A leucine on one of the helices of the target, a DUF2314 domain-containing protein from Alphaproteobacteria, lay where the first and second binding loops of a designed nanobody met. All structures here were computed, and every change in binding reflects a model's assessment of the predicted interface rather than a measurement.

Target: MNAAIAEAQEGFPRFKAAVAGQGGGPAIEVALVKYGFAAKTKGAEVEHVFLGDVHAKDGVLWGVVNADPVYTDEVSEGDAVMIEDARVSDWLYVIDGRGIGGFTFKLMWKTFSPLEKAAYRAQPPFLWLAHQLFD

Starting nanobody: QVKLQQSGGGLVQPGGSLRLSCAASESFSSNELMGWYRQAPGNQRELVATITNGGDTEYADSVKGRFTISRDNAKNTVYLQMNNLEPGDTAVYYCNLKRFSFNRDIQQYWGQGTQVTVSS

This is the structural model for those sequences.
Amino acid sequence: MNAAIAEAQEGFPRFKAAVAGQGGGPAIEVALVKYGFAAKTKGAEVEHVFLGDVHAKDGVLWGVVNADPVYTDEVSEGDAVMIEDARVSDWLYVIDGRGIGGFTFKLMWKTFSPLEKAAYRAQPPFLWLAHQLFD
Amino acid sequence: QVKLQQSGGGLVQPGGSLRLSCAASESFSSNELMGWYRQAPGNQRELVATITNGGDTEYADSVKGRFTISRDNAKNTVYLQMNNLEPGDTAVYYCNLKRFSFNRDIQQYWGQGTQVTVSS
Repeated sequence: MNAAIAEAQEGFPRFKAAVAGQGGGPAIEVALVKYGFAAKTKGAEVEHVFLGDVHAKDGVLWGVVNADPVYTDEVSEGDAVMIEDARVSDWLYVIDGRGIGGFTFKLMWKTFSPLEKAAYRAQPPFLWLAHQLFD
Repeated sequence: QVKLQQSGGGLVQPGGSLRLSCAASESFSSNELMGWYRQAPGNQRELVATITNGGDTEYADSVKGRFTISRDNAKNTVYLQMNNLEPGDTAVYYCNLKRFSFNRDIQQYWGQGTQVTVSS
């Protein structure tokens, strides 16, 4: 897991360039950042939640909390967040039906049992996302 | 927060049977995997059986043919029927729920544990 996070952090400049529209490429279909918040309870130091609607404004990346957190009270679903590089643990974007990034997801998927994969696939965007990242 | 309330367990002779129950505080969803784990003293917690919302099951090799995991969605409850119990099945049994979500970390919840003792 730590190696996958380090790979994501090393590659984050690529994600930022893509979101900023550098190179004049096709539109990004999906852009997500896995972002750490301080956990409120129970020895959990950090809760990771995905930020959606990721965009650049005045040289700064912003995202929107994509689901209500379970533990942290820093944020709620729908809150706008200024993205700090140090709190990013993963990222991915989709361009021309091709997913780039998802380093912690790829590791997690590799370690899942068949029934864990089946339960995870029950989330509609996940089957599409797995297809984009591996195919 | 999902709460898992276990019941059942106890002392039984070799060859005997027990049924464990685990009631969840919320309705089961398609993105959830429920299961039973066990831990004997001095050992790591090990998987016994899992079941999906759709009823697909997996078992540890050591319990295949003797244990059956099942579910009652109307009662939000998962069961472990344990037949032909052996002294090696002696452990604390834990109910587990994993909730898989695209948008956040996988959430994991544990029941309080119940002792199963197989002794002649």

Residues are numbered sequentially along each chain, not by an antibody scheme. That leucine was the target's L115, and it supported binder L33 in CDR1 and T52 and E58 in CDR2. From CDR3, K98 formed a salt bridge with target E116, F100 lay against the same helix, and N103 and D105 hydrogen-bonded to a strand at target F50 and H48. Each mutant was made from, and compared with, the best design so far, called the reference.

## Mutant 1: T50I

With T50I in CDR2, predicted binding was weaker. The threonine had only grazed target L115, and the mutant could not be placed with confidence. Isoleucine might seem a natural partner for leucine, and the contacts did not explain the loss. The starting design remained the reference.

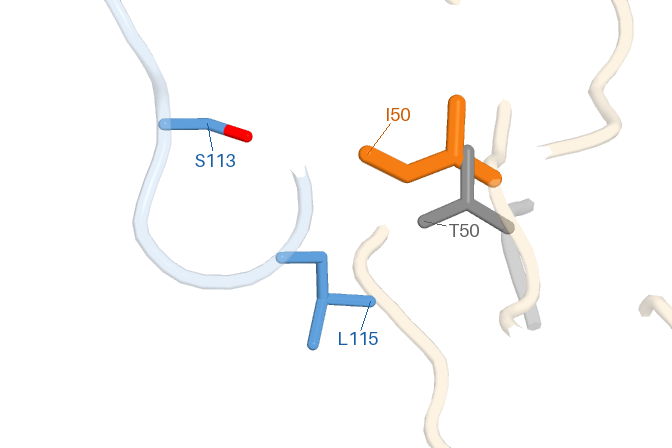
T50I near target S113 and L115, with the old side chain gray, the new one orange and target residues blue. Throughout, dashed lines are the polar contacts of just the one model drawn; a bond that most other predictions lack is treated as absent in the text.

## Mutant 2: N103W

N103W in CDR3 was predicted to stabilize the complex. Asparagine had hydrogen-bonded to target N66 and packed against N66 and A67. Tryptophan gave up the bonds to N66, kept the backbone hydrogen bond with F50, and extended the packing to L32, F50, G52 and P125. This largely nonpolar patch apparently suited a broad ring, enough to outweigh the loss of binder D105's salt bridge with target K34. The mutant became the reference.

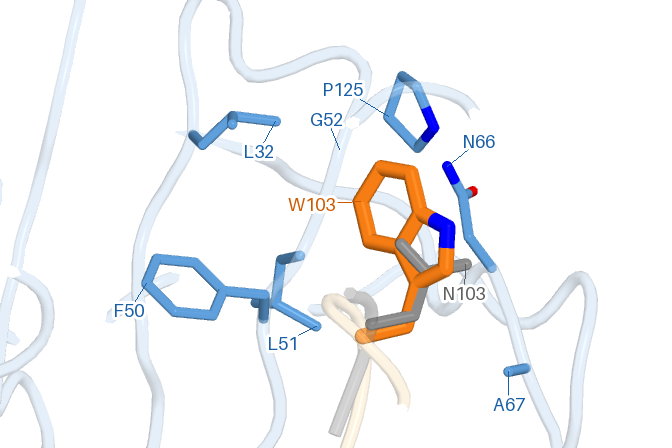
N103W among target L32, F50, G52, N66, A67 and P125.

## Mutant 3: L33F+T52V+F100Y

Computed binding went down with L33F+T52V+F100Y, one mutation in each CDR. F33 left target L115 for F112, A119 and Y120, ground that binder F100 had covered. Y100 kept Y120 and hydrogen-bonded to Q123, while V52 added A119 to its contact with L115. The two rings may have competed for one stretch of helix, though no single mutation could be blamed.

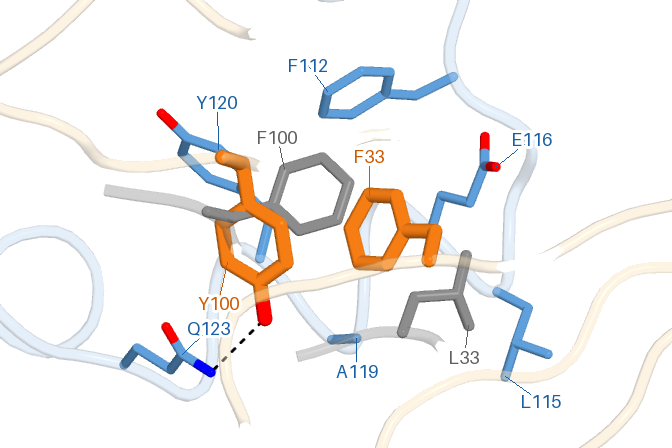
F100Y and L33F beside target F112, L115, E116, A119, Y120 and Q123.

## Mutant 4: L33M+E58Q+I106H

L33M+E58Q+I106H, again spanning the CDRs, made the modelled interaction much weaker. M33 and Q58 kept their predecessors' partners on the target helix. In CDR3, H106 traded target F112 for M108 and Y120, and W103 lost its backbone bond to F50 and its contact with A67. A more polar residue at 106 may have unsettled the loop, but it was not tested alone.

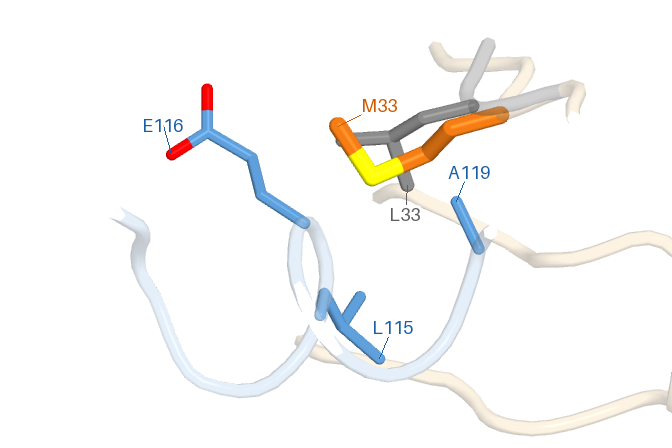
L33M against target L115, E116 and A119.

## Mutant 5: T57S+E58L+W103D

The mutant carrying T57S+E58L+W103D was less likely to bind, by the model. In CDR2, S57 stayed at the fringe of target L115, and L58 added contact with P114. D103 retained the backbone bond to F50, but of the tryptophan's packing partners only A67 remained. Putting a small charged group on that nonpolar patch was the likeliest cost.

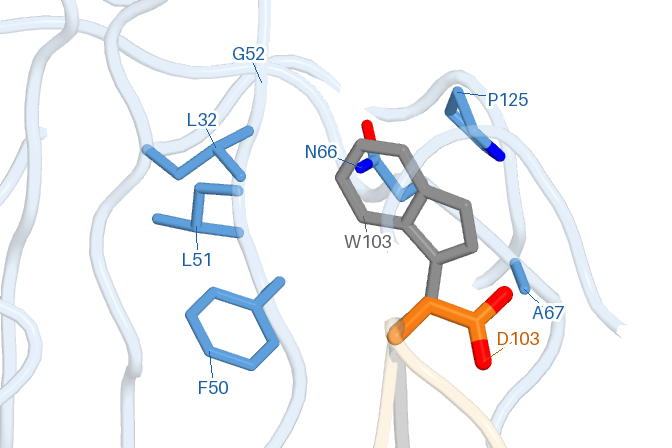
W103D with target L32, F50, G52, N66, A67 and P125.

## Mutant 6: D56N+F102Y+I106K

D56N+F102Y+I106K was predicted to destabilize the complex severely. Position 56 in CDR2 still only brushed target L115. In CDR3, F102 had nestled against target L32, F50, Y120 and L129; tyrosine kept only Y120 and picked up F126, perhaps because its hydroxyl was unwelcome in so oily a pocket. K106 exchanged packing on F112 for a salt bridge with E116, and W103 lost P125. The new ion pair evidently did not compensate for the combined changes.

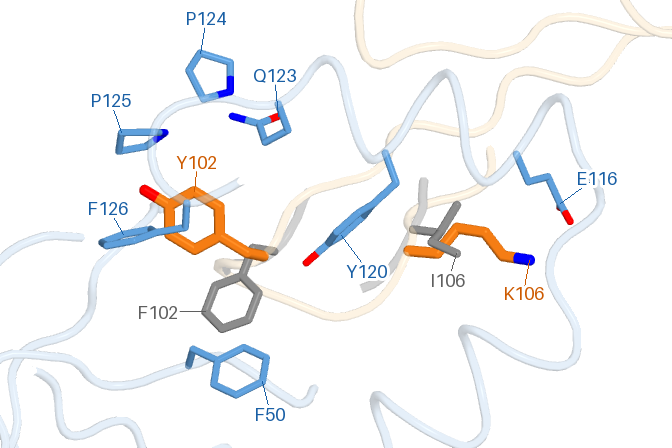
F102Y and I106K near target F50, E116, Y120, P125 and F126.

## Mutant 7: S101N+D105E+Q107I

With S101N+D105E+Q107I, all in CDR3, predicted binding was stronger. Position 101 remained marginal. D105 had scarcely reached the target, whereas the longer glutamate packed on E47, despite their like charges, and hydrogen-bonded to the backbone of H48. I107 met target V70 as glutamine had, offering it a fully nonpolar partner. Binder F102 gained target F105, while W103 lost A67 and its backbone bond to F50. Better packing plausibly accounted for the gain, and all three mutations passed into the new reference.

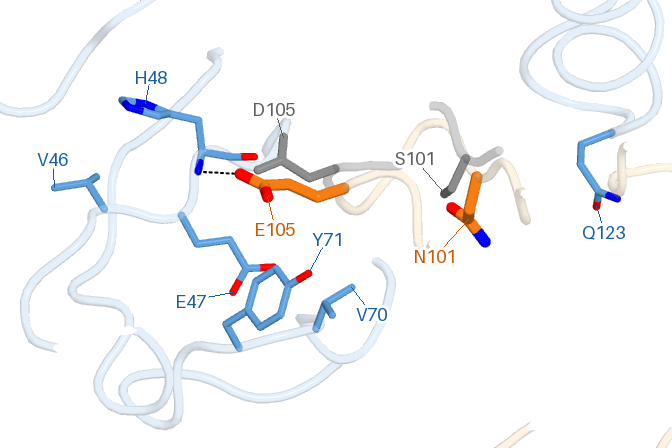
D105E and S101N with target E47, H48, V70, Y71 and Q123.

## Mutant 8: F100L+W103S+I107Q

Computed binding fell steeply with F100L+W103S+I107Q in CDR3. In the reference, F100 had covered target F112, E116, A119 and Y120, W103 the patch around F50, and I107 the side chain of V70. The model found no reliable arrangement for the mutant, probably because so much nonpolar surface was removed at once.

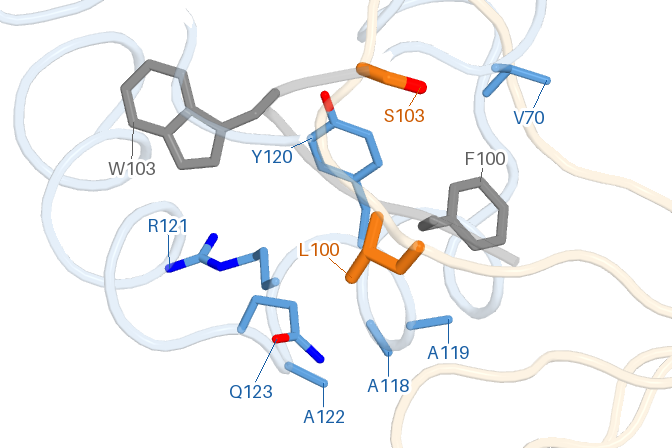
W103S and F100L, laid onto the earlier design's pose, with target V70, A119, Y120 and Q123.

## Mutant 9: S30A+E32G+L33Y

S30A+E32G+L33Y in CDR1 left the nanobody far less likely to bind, by the model. Binder S30 and E32 had just skimmed target A119, while L33 had packed on L115 and E116. The mutant's placement was uncertain, so crowding by tyrosine and loosening of the loop by glycine remained conjectures.

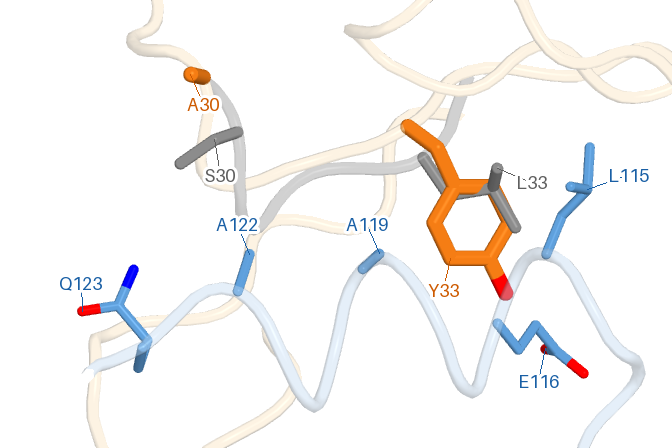
L33Y and S30A, laid onto the earlier design's pose, near target L115, E116, A119 and A122.

## Mutant 10: E32F+T52Y+E58F

The modelled interaction became far weaker with E32F+T52Y+E58F. In CDR1, F32 found no lasting partner. In CDR2, Y52 spread from target L115 to A119, and F58 kept P114 and L115 but could not make glutamate's hydrogen bond to S113. Binder F100 lost target F112, and N31 lost Q123. The added bulk may have shifted the nanobody along the helix.

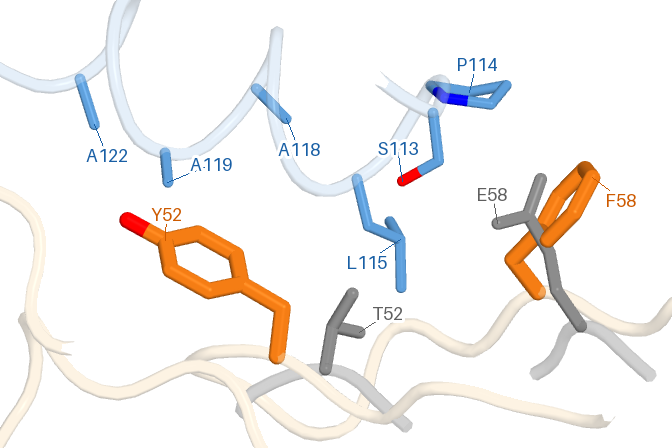
E58F and T52Y over target S113, P114, L115 and A119.

## Mutant 11: E58D

E58D in CDR2 left predicted binding essentially unchanged. The shorter aspartate still packed on target L115 but lost P114 and the hydrogen bond to S113, suggesting that neither contributed much. The reference kept its glutamate.

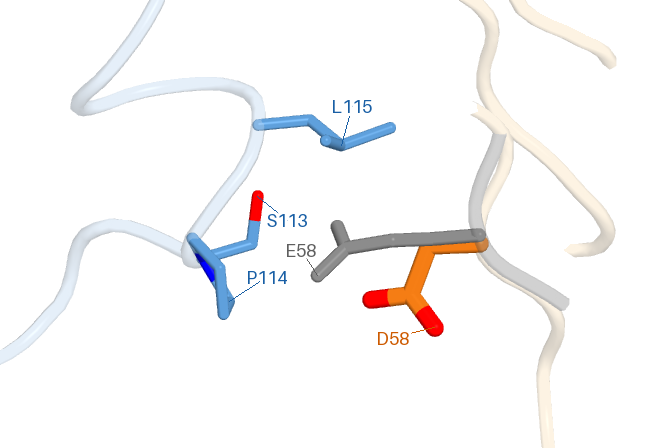
E58D beside target S113, P114 and L115.

## Mutant 12: S29L

Computed binding stayed about level with S29L in CDR1. Neither side chain held a contact with the target, so the added hydrophobic surface presumably had nothing to cover. The mutation was not retained.

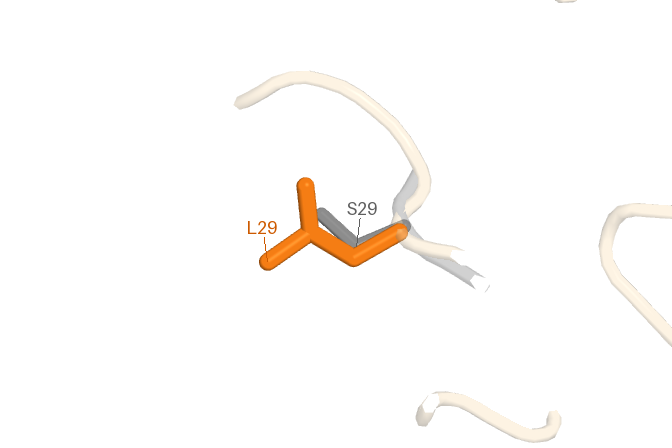
S29L, with no target residue close enough to be drawn.

## Mutant 13: T52N+R99N+F100Y

T52N+R99N+F100Y made the modelled interaction stronger. In CDR2, N52 eased away from target L115, and in CDR3, position 99 remained out of contact. Y100 lost F112 but kept packing on E116, A119 and Y120, and added hydrogen bonds to E116 and, through backbone, to Q123. Binder K98 lost its salt bridge with E116. Tyrosine could plausibly both cover the helix and satisfy its glutamate, but F100Y had also appeared in the weaker mutant 3, alongside L33F, so any benefit seemed to depend on context. All three mutations entered the reference.

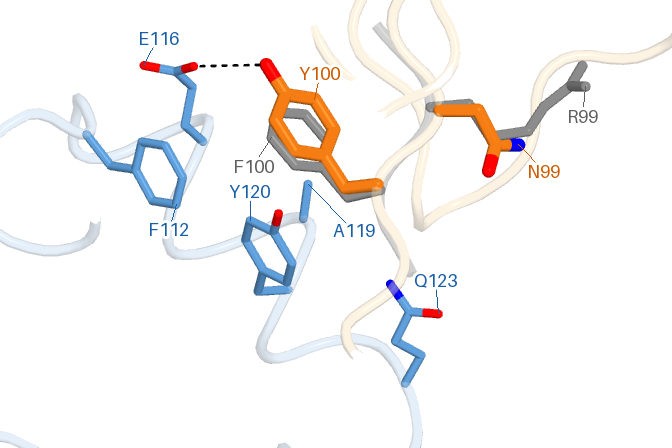
F100Y and R99N with target F112, E116, A119, Y120 and Q123.

## Mutant 14: L33Q+Y100K+F102V

Predicted binding was much weaker with L33Q+Y100K+F102V. Binder L33 and Y100 had covered the helix, and F102 had sat among target L32, F50, F105, P125 and F126. No dependable complex emerged. Polar replacements on the helix and a small valine in the pocket probably stripped away too much packing.

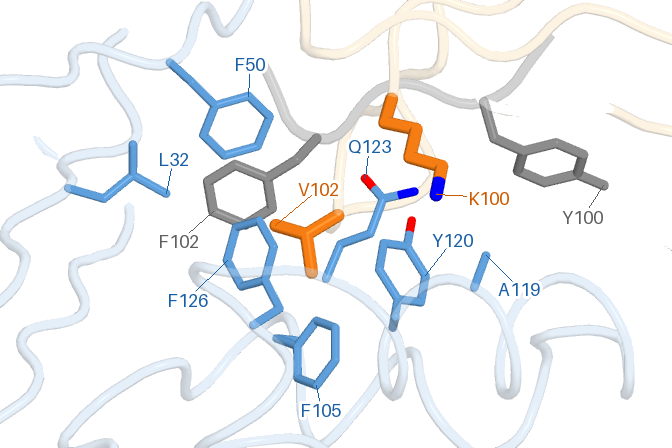
F102V and Y100K with target L32, F50, F105, Y120 and F126.

## Mutant 15: N31L+L33M+E105V

N31L+L33M+E105V was predicted to destabilize the complex greatly. In CDR1, L31 gained a backbone hydrogen bond with target Y120, and M33 kept L115 and E116. In CDR3, valine removed the like charge beside target E47 but made only glancing contact with E47 and Y71, where glutamate had packed. Reach may have mattered more than charge. However, L33M was shared with mutant 4, also much weaker, and could have carried a cost that its contacts did not reveal.

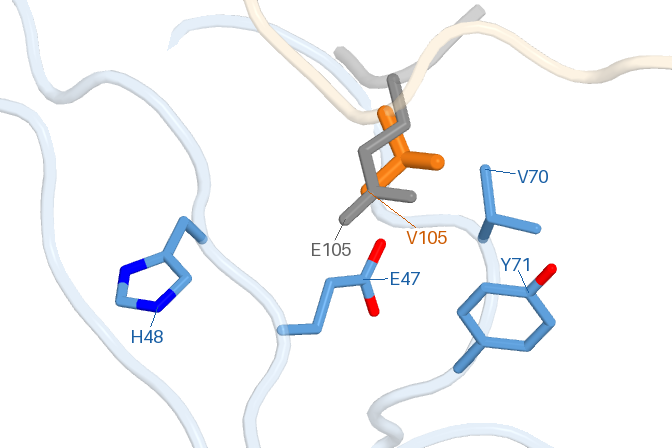
E105V near target E47, H48, V70 and Y71.

## Mutant 16: S30V+F102L+W103L

Computed binding dropped sharply with S30V+F102L+W103L. In CDR1, V30 settled against target A122. In CDR3, L102 lost target L32 and P125, while L103 regained the backbone bond to F50 but lost packing on F50, G52 and P125. Hydrophobicity alone seemed insufficient, as the leucines covered less of this surface than the rings had.

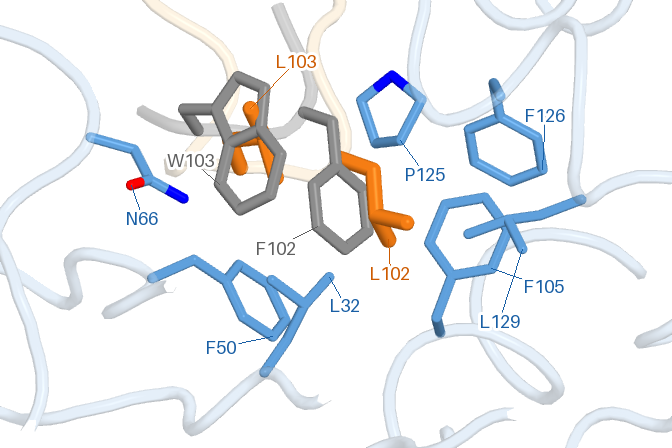
F102L and W103L among target L32, F50, N66, F105, P125 and F126.

## Mutant 17: N31S+D56Y+Y100R

With N31S+D56Y+Y100R, the nanobody was much less likely to bind, by the model. S31 in CDR1 stayed peripheral, and Y56 in CDR2 made no persistent contact. R100 kept target Y120 and the backbone bond with Q123 but lost A119 and E116, forming no salt bridge despite its opposite charge. Losing the ring's fit to the helix was the most plausible cause.

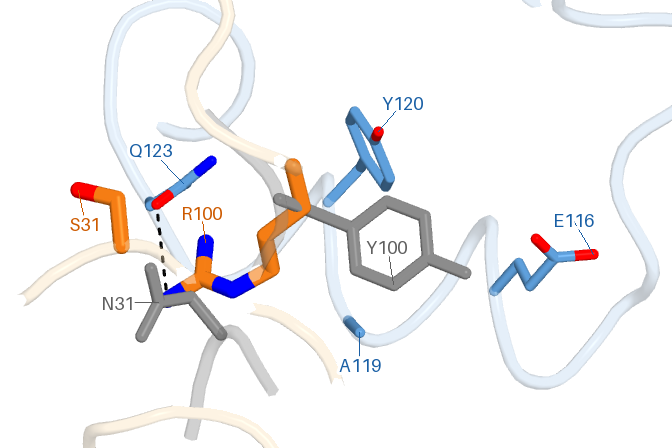
Y100R and N31S near target E116, A119, Y120 and Q123.

## What the target favored

The best design was mutant 13, carrying T52N+R99N+F100Y+S101N+W at 103 (N103W)+D105E+Q107I. Its interface was modelled with confidence, and its predicted binding was far stronger than that of the starting nanobody.

Final nanobody: QVKLQQSGGGLVQPGGSLRLSCAASESFSSNELMGWYRQAPGNQRELVATINNGGDTEYADSVKGRFTISRDNAKNTVYLQMNNLEPGDTAVYYCNLKNYNFWREIIQYWGQGTQVTVSS

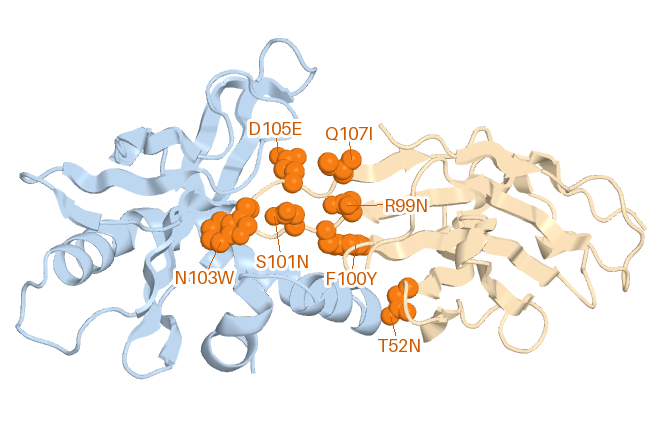
The final complex, with the target pale blue, the binder pale orange and the side chains that differ from the start as orange spheres.

The predictions favored an aromatic core in CDR3. Tryptophan at 103, the only gain traced to a single mutation, covered target L32, F50, G52, N66 and P125. Phenylalanine at 102 occupied the neighboring pocket lined by target F105 and F126, and a ring at 100, finally tyrosine, lay across E116, A119 and Y120.

Around that core, the model preferred leucine at 33 against target L115 and E116; every mutant that replaced it fared worse, though always with other mutations present. The same caution applied to keeping isoleucine at 106, and to the long side chain at 105 reaching target E47 and Y71 and the nonpolar one at 107 on V70. Position 58 accepted either acidic residue, and leucine at 29 brought nothing.

The predictions argued against smaller or charged replacements for the CDR3 rings, extra aromatic bulk in CDR1 and CDR2 around target L115, isoleucine at 50, and giving up nonpolar packing for a salt bridge.